# Fitting a minibinder to cytidine deaminase

An asparagine in a helix of cytidine deaminase, offering hydrogen bonds from both side chain and backbone, marks this binding site. The target comes from the Terrabacteria group, and the binder is a 74-residue helical miniprotein. Every structure and verdict on binding here is computed rather than measured.

Target sequence: MKEKLTSLIKNSYAPYSNVHFACIVETKSGNFYSGVNVENASYGATICAERNAINSAICAGEREFSALYLMTDLDSIAYPCNLCKQTMLEFFDDKVLFNIMNTKGDMEVLSFKEVMTKIFSKGDLM

Starting binder: MYREIMRLLRRLIRENAKDFGIDRMLMDYYLAIKAHYESMMYYLKRGNIEKFKAFRNFFLQLSNQVIEIAKKLQ

Co-folded model of the target and the binder:
């Protein structure tokens, strides 16, 4: 999984923040779908890696998820933004497991409930 | 609470427009709180109490986070 994310993150489009994310979601059917962040000059038009991955799974006809893998090139662990959490509330149940990591070897495993409690901060975008 | 939090966010965004990271963080909260509140009201109107409460709880959590952020930015 880590090798796939390291390859994917190179495709991130982040000219405004210079912060890159790659995400893979696993569905309950055992399939995997990918996404990277695609930034826009207008923040409201930015699509996070998590949303792109989820949307890819939905596009393939999936509706149920079991795990999410998120990688950033920041020096610290970066948690999902609040707009991605809104999307996750639409599709995820409490059993979805989050694997959140960076390119520097840091990793954290969280439940969906735990992710929802994390404050989204400037450091998650810088 | 919704009107008050949105008014606070609009002020914070205006005051911090030149700090790229803070501006984008505040915009995320602004858009997300609006979306959560809209979902909350959608489910209330349709009588789905379980989903109404779920989105209300997260809306309240985000609102409290904005209040804490505002204290740190002063």

That asparagine is the target's Asn82, and the binder's Asp28, in helix 2, hydrogen-bonds to it. Helix 2 also meets target Tyr43, Gln86 and Phe120, while the binder's helix 3 lies against target Leu89, Met116 and Ile119. Each variant is built on the running best, initially this starting design, and compared with it.

## Variant 1

Q: What does R24L+H36Q, a pair of replacements in helix 2, do?

A: Predicted affinity is lower. Leucine still touches target Tyr43 but cannot make arginine's hydrogen bond to target Thr46. Binder His36 rests against target Gln86 and hydrogen-bonds to it, whereas glutamine only grazes it. Either loss could matter, and the starting design stays.

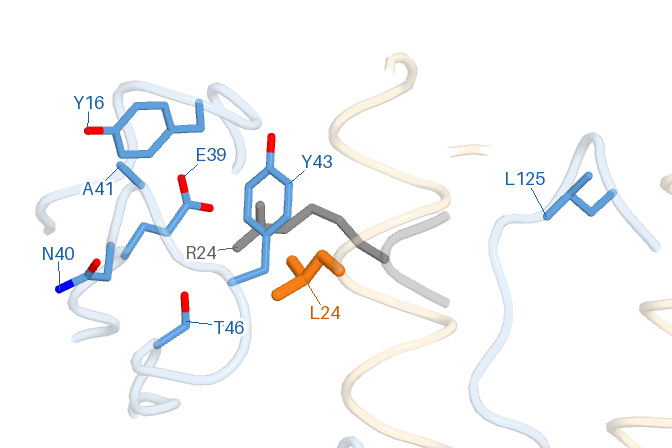
R24L near target Tyr43 and Thr46, with the old side chain gray, the new one orange and target residues blue. Each close-up shows one of several predicted models, with close polar atoms joined by dashes; the text counts only contacts that most of the models share.

## Variant 2

Q: How does M1Q+F59Y, at the N-terminus and in helix 3, fare?

A: The modelled interface improves, making this the running best. Neither position holds a steady contact with the target before or after, so the cause is unclear. Elsewhere, the binder's own Tyr43 and Lys51 gain hydrogen bonds to target Glu90, while binder Asp28 loses its bond to target Tyr43.

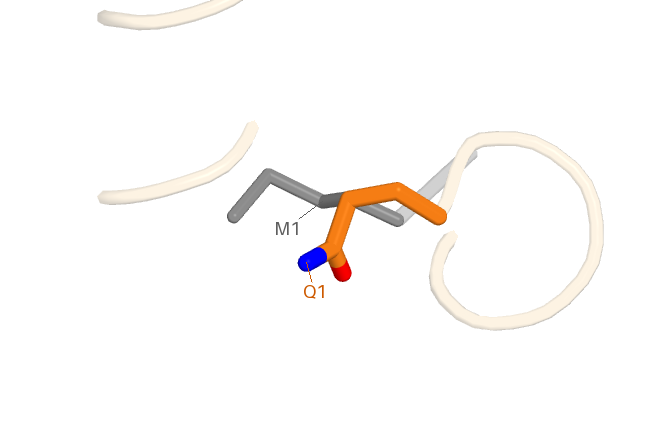
M1Q, with no target residue close enough to draw.

## Variant 3

Q: What happens when M27Q makes a helix 2 side chain more polar?

A: Predicted affinity is about the same, and Met27 stays. Glutamine, similar in length, lies against target Tyr43 as methionine does. Binder Asp28 regains its bond to that tyrosine, while other contacts fade, including binder Arg24's bond to target Thr46.

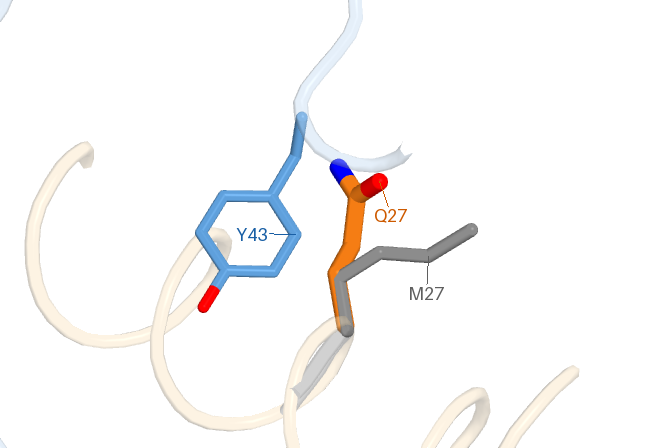
M27Q beside target Tyr43.

## Variant 4

Q: What follows when K53N removes a positive charge from helix 3?

A: The modelled interface holds level, and the replacement is not kept. Neither lysine nor asparagine engages the target here. Binder Arg24's bond to target Thr46 again disappears without evident cost, suggesting that it is dispensable.

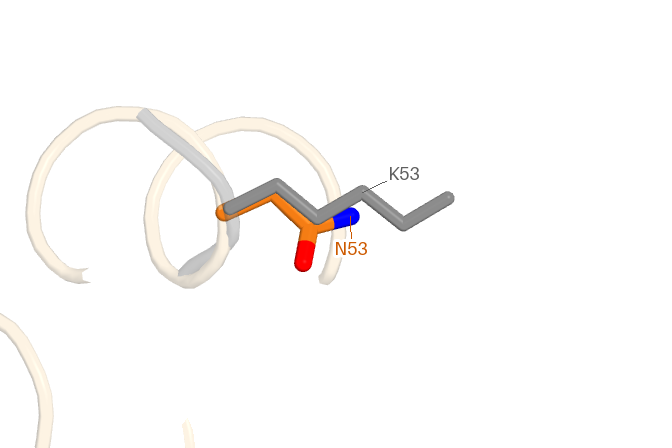
K53N, with no target residue within drawing range.

## Variant 5

Q: What comes of L31M+K51M, which puts methionine into helices 2 and 3?

A: Predicted affinity is far lower, and the binder has no reliable placement. In the running best, Leu31 fits against target Tyr43 and Leu83, and Lys51 bonds to the backbone of target Glu90. Methionine lacks both leucine's branching and lysine's amino group, so either replacement could be responsible.

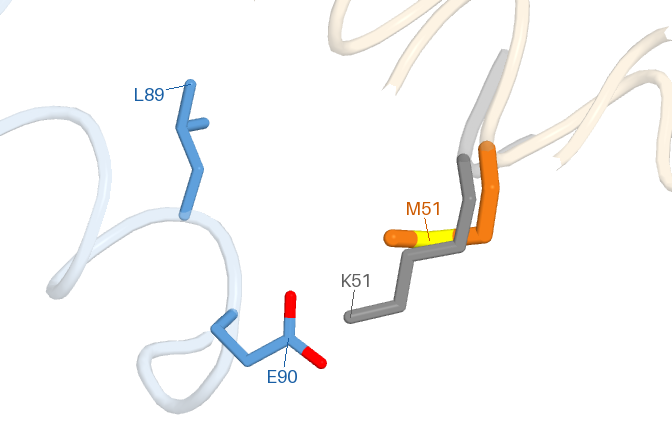
K51M near target Leu89 and Glu90, with the variant laid onto the earlier design's pose.

## Variant 6

Q: How does helix 2 respond to R24H+A35L?

A: The modelled interface deteriorates sharply, leaving no trustworthy arrangement to inspect. Histidine may lack the reach that brings binder Arg24 to target Tyr43 and Thr46. Leucine may crowd target Gln86, which binder Ala35 approaches closely. The two effects cannot be separated.

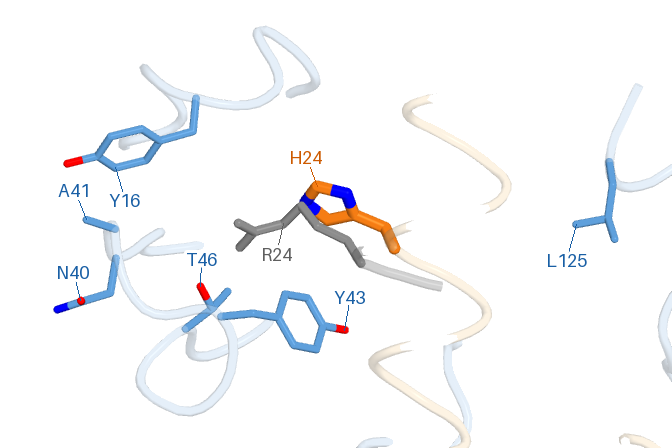
R24H among target Asn40, Ala41, Tyr43 and Thr46.

## Variant 7

Q: What does R24L do on its own?

A: Predicted affinity is much lower, with no settled binding position. This isolates binder Arg24, whose long chain and charged tip apparently suit target Tyr43 and the polar groups around it. Leucine offers only a shorter, nonpolar surface. The contacts do not explain why variant 1, which also contains R24L, suffers less.

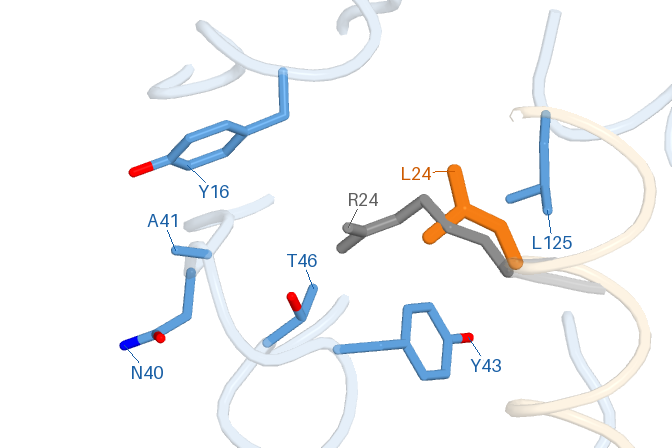
R24L superimposed on the earlier design's pose, near target Tyr43 and Thr46.

## Variant 8

Q: What if F20V trades an aromatic ring in helix 2 for a small, branched side chain?

A: Predicted affinity is essentially unchanged, and Phe20 stays. The ring covers target Tyr16 and Ser17, while valine merely brushes Tyr16. This contact seems nonessential, although hydrogen bonds gained and lost elsewhere complicate the comparison.

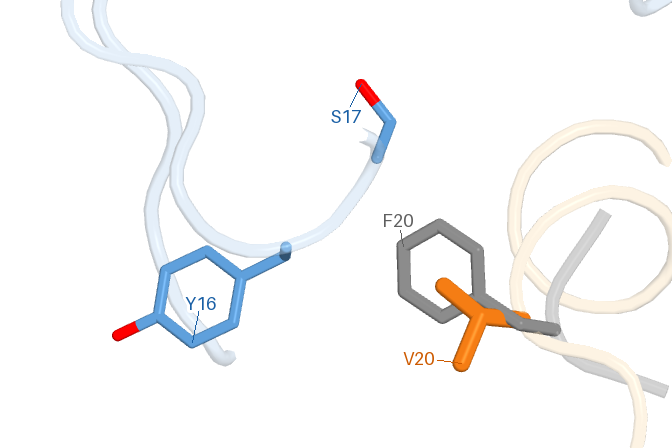
F20V beside target Tyr16 and Ser17.

## Variant 9

Q: What is the effect of F58Q, an amide in place of a ring in helix 3?

A: Predicted affinity is higher, and Gln58 joins the running best. It gives up phenylalanine's contact with target Lys85, keeps those with Leu89 and Met116, and hydrogen-bonds to the Met116 backbone. An amide may suit this partly polar patch better than a ring. Binder Arg24 also gains a bond to the backbone of target Asn40, and binder Asp28 to target Tyr43.

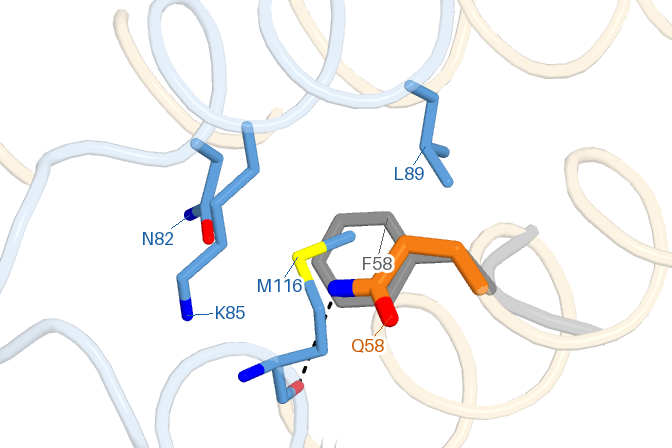
F58Q among target Asn82, Lys85, Leu89 and Met116.

## Variant 10

Q: Where does Q58F+Q65E, both in helix 3, lead?

A: The modelled interface deteriorates. Phenylalanine recovers the contact with target Lys85 but loses the bond to Met116, while glutamate touches target Ile119 as glutamine does. Binder Tyr29 also loses its bond to the backbone of target Phe120. Because Q58F undoes the previous gain, it is the likelier cause.

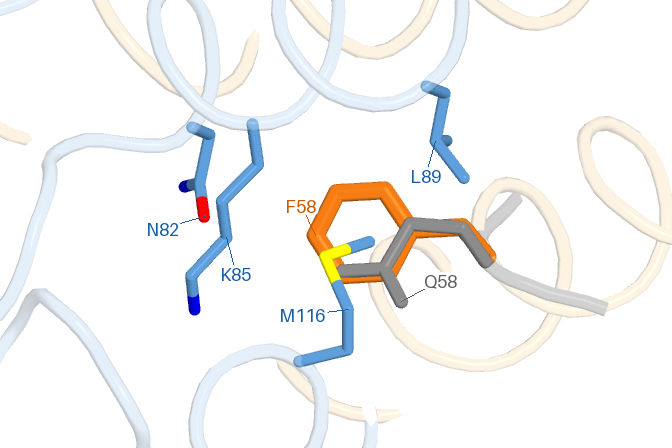
Q58F near target Lys85, Leu89 and Met116.

## Variant 11

Q: What happens when H36A cuts a helix 2 side chain down to a methyl group?

A: The modelled interface improves, and Ala36 is carried forward. Histidine's side-chain contacts with target Gln86 vanish, leaving the backbone hydrogen bond, and binder Gln58 loses touch with target Met116. These losses do not explain a gain. Perhaps alanine, which favors helices, steadies the binder or eases crowding.

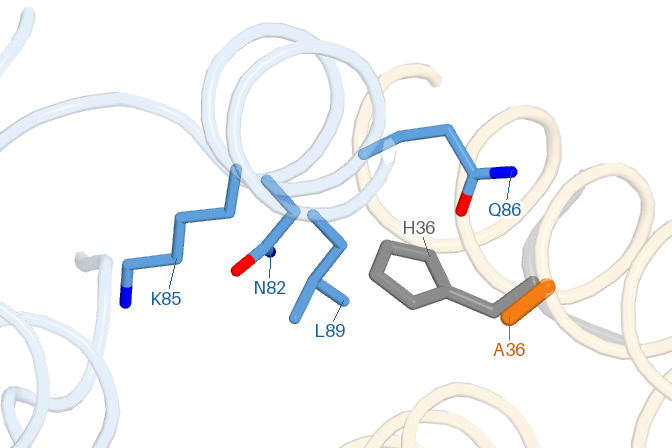
H36A facing target Asn82, Lys85, Gln86 and Leu89.

## Variant 12

Q: How does A32L+Q65R, enlarging side chains in helices 2 and 3, turn out?

A: Predicted affinity is far lower, and no dependable complex emerges. Binder Ala32 sits against target Asn82, where leucine may not fit. Arginine brings a charge to where binder Gln65 meets the nonpolar target Ile119. Neither replacement is tried alone, so the blame stays open.

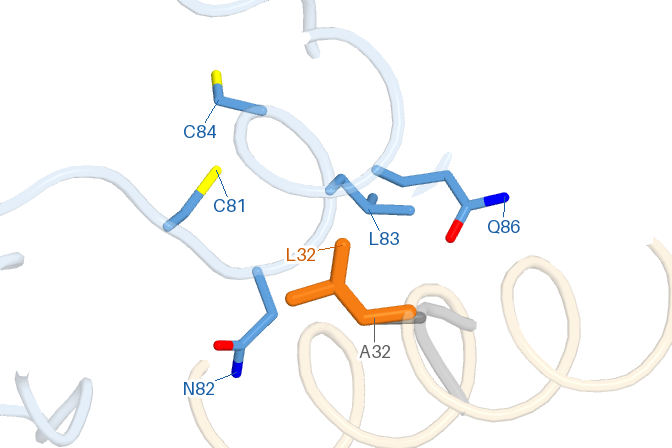
A32L laid onto the earlier design's pose, near target Asn82, Leu83 and Gln86.

## Variant 13

Q: What results when Y29V+F55H alters an aromatic residue in each of helices 2 and 3?

A: The modelled interface deteriorates severely, and the binder's position becomes uncertain. Binder Tyr29 ordinarily lies against target Asn82 and Phe120, bonding to the latter's backbone, while binder Phe55 covers target Gln86 and Leu89. Valine lacks the ring and hydroxyl, and histidine is smaller and more polar than phenylalanine, so both patches may suffer.

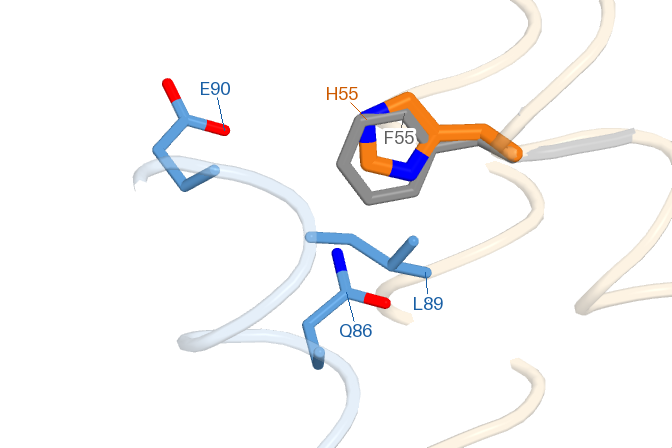
F55H placed on the earlier design's pose, beside target Gln86, Leu89 and Glu90.

## Variant 14

Q: What does D28V, a nonpolar side chain for an acidic one in helix 2, bring?

A: Predicted affinity is much lower, with no convincing placement. Binder Asp28 hydrogen-bonds to target Tyr43 and Asn82 and to the backbones of Asn82 and Leu83. A carboxylate is well suited to accepting bonds from backbone NH groups. Valine's side chain can accept none, which probably removes an anchor.

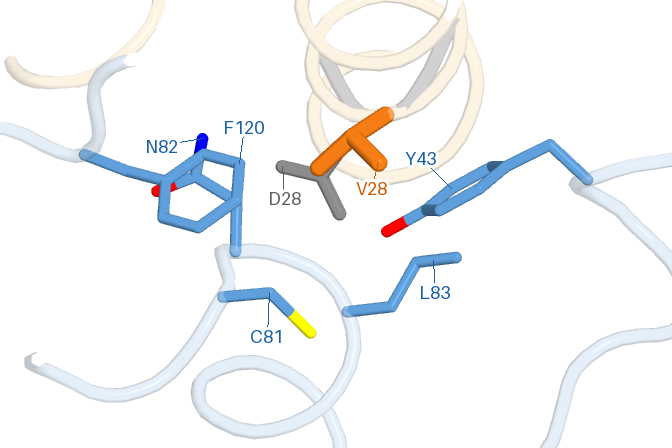
D28V overlaid on the earlier design's pose, among target Tyr43, Asn82, Leu83 and Phe120.

## Variant 15

Q: How does M27Q behave now that the binder carries Gln58 and Ala36?

A: The modelled interface deteriorates greatly, and no reliable complex is found. Binder Met27 still leans on target Tyr43 in the running best, so its contacts do not explain the contrast with variant 3. The surrounding sequence may matter, or the prediction itself may be unsteady.

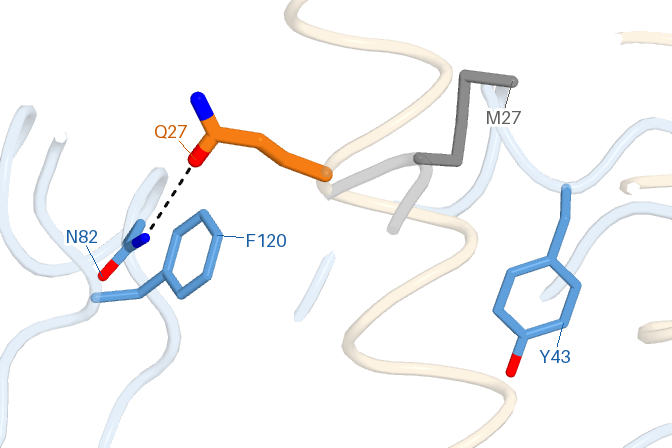
M27Q with target Tyr43, Asn82 and Phe120.

## Variant 16

Q: What about A35Y+F55H, spanning helices 2 and 3?

A: Predicted affinity is far lower, and the binding geometry is unresolved. Binder Ala35 and Phe55 both touch target Gln86. Tyrosine may be too bulky there, and histidine may cover target Leu89 poorly. Each position has figured in an earlier steep decline, but never alone.

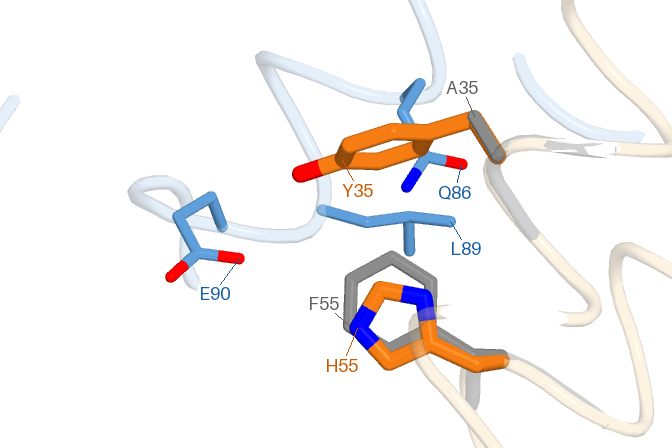
A35Y+F55H laid onto the earlier design's pose, near target Gln86, Leu89 and Glu90.

## Variant 17

Q: What does Q65E, adding a negative charge to helix 3, do by itself?

A: Predicted affinity stays about level, so Gln65 remains. Glutamate has nearly the same shape and keeps the contact with target Ile119. This supports the inference that Q58F drives the decline in variant 10.

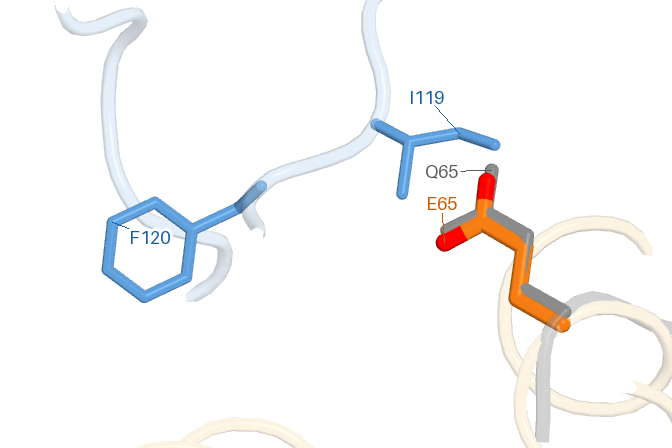
Q65E beside target Ile119 and Phe120.

## Variant 18

Q: How does M27Q+Q58N, with a shorter amide in helix 3, fare?

A: The modelled interface improves, and both replacements are kept. Binder Gln27 preserves the contact with target Tyr43, while Asn58 touches target Met116 as well as Leu89, where Gln58 meets only Leu89. Binder Arg24 gains a bond to the backbone of target Ala41, and binder Leu31 settles against target Tyr43. Since M27Q alone does badly on the same background, Q58N probably makes the difference, though it may depend on its partner.

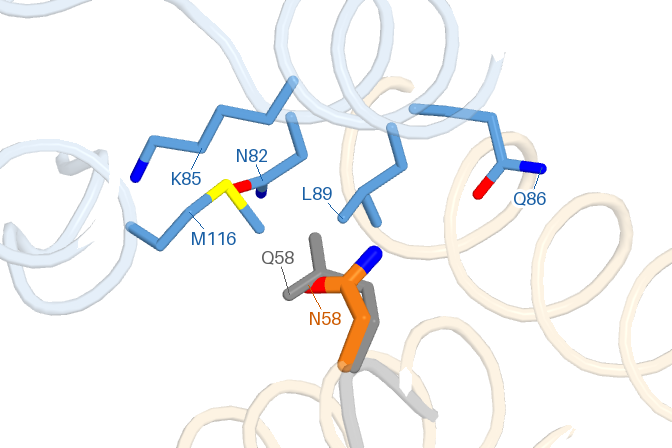
Q58N among target Lys85, Gln86, Leu89 and Met116.

## The resulting design

Variant 18 is the overall best. It carries M1Q+M27Q+H36A+F58N+F59Y relative to the start, its predicted affinity is far higher, and its interface is modelled with confidence.

Final binder: QYREIMRLLRRLIRENAKDFGIDRMLQDYYLAIKAAYESMMYYLKRGNIEKFKAFRNNYLQLSNQVIEIAKKLQ

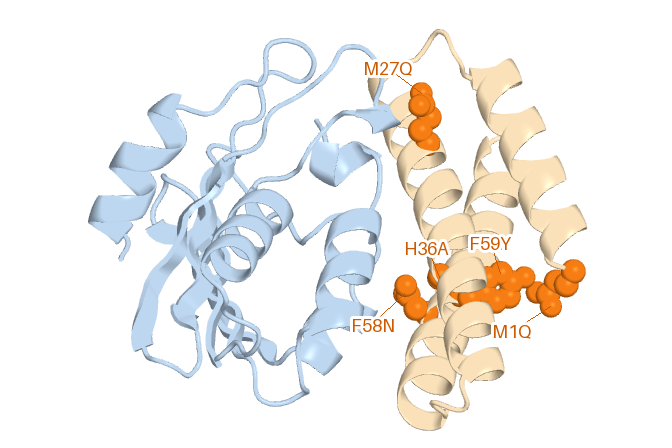
The whole final complex, with the target pale blue, the binder pale orange and side chains that differ from the start as orange spheres.

## What this target wants

The predictions favor a polar core on the binder's helix 2. Asp28 supplies a short hydrogen-bond acceptor for target Tyr43, Asn82 and the Leu83 backbone. Arg24 supplies a long donor that runs along target Tyr43 to the backbones of Asn40 and Ala41. A branched, nonpolar replacement at either position is enough to lower predicted affinity sharply.

Near target Gln86, Leu89 and Met116, the models prefer alanine to histidine at binder position 36, and an amide to phenylalanine at 58. Binder position 20 tolerates valine and position 65 glutamate, while glutamine at 27 needs checking in each new background.

Evidence for the rest comes only from paired replacements. With that caution, the predictions favor keeping the binder's rings at Tyr29 and Phe55, retaining Leu31 and Lys51, and avoiding bulk at Ala32 and Ala35, where helix 2 passes close to target Asn82 and Gln86.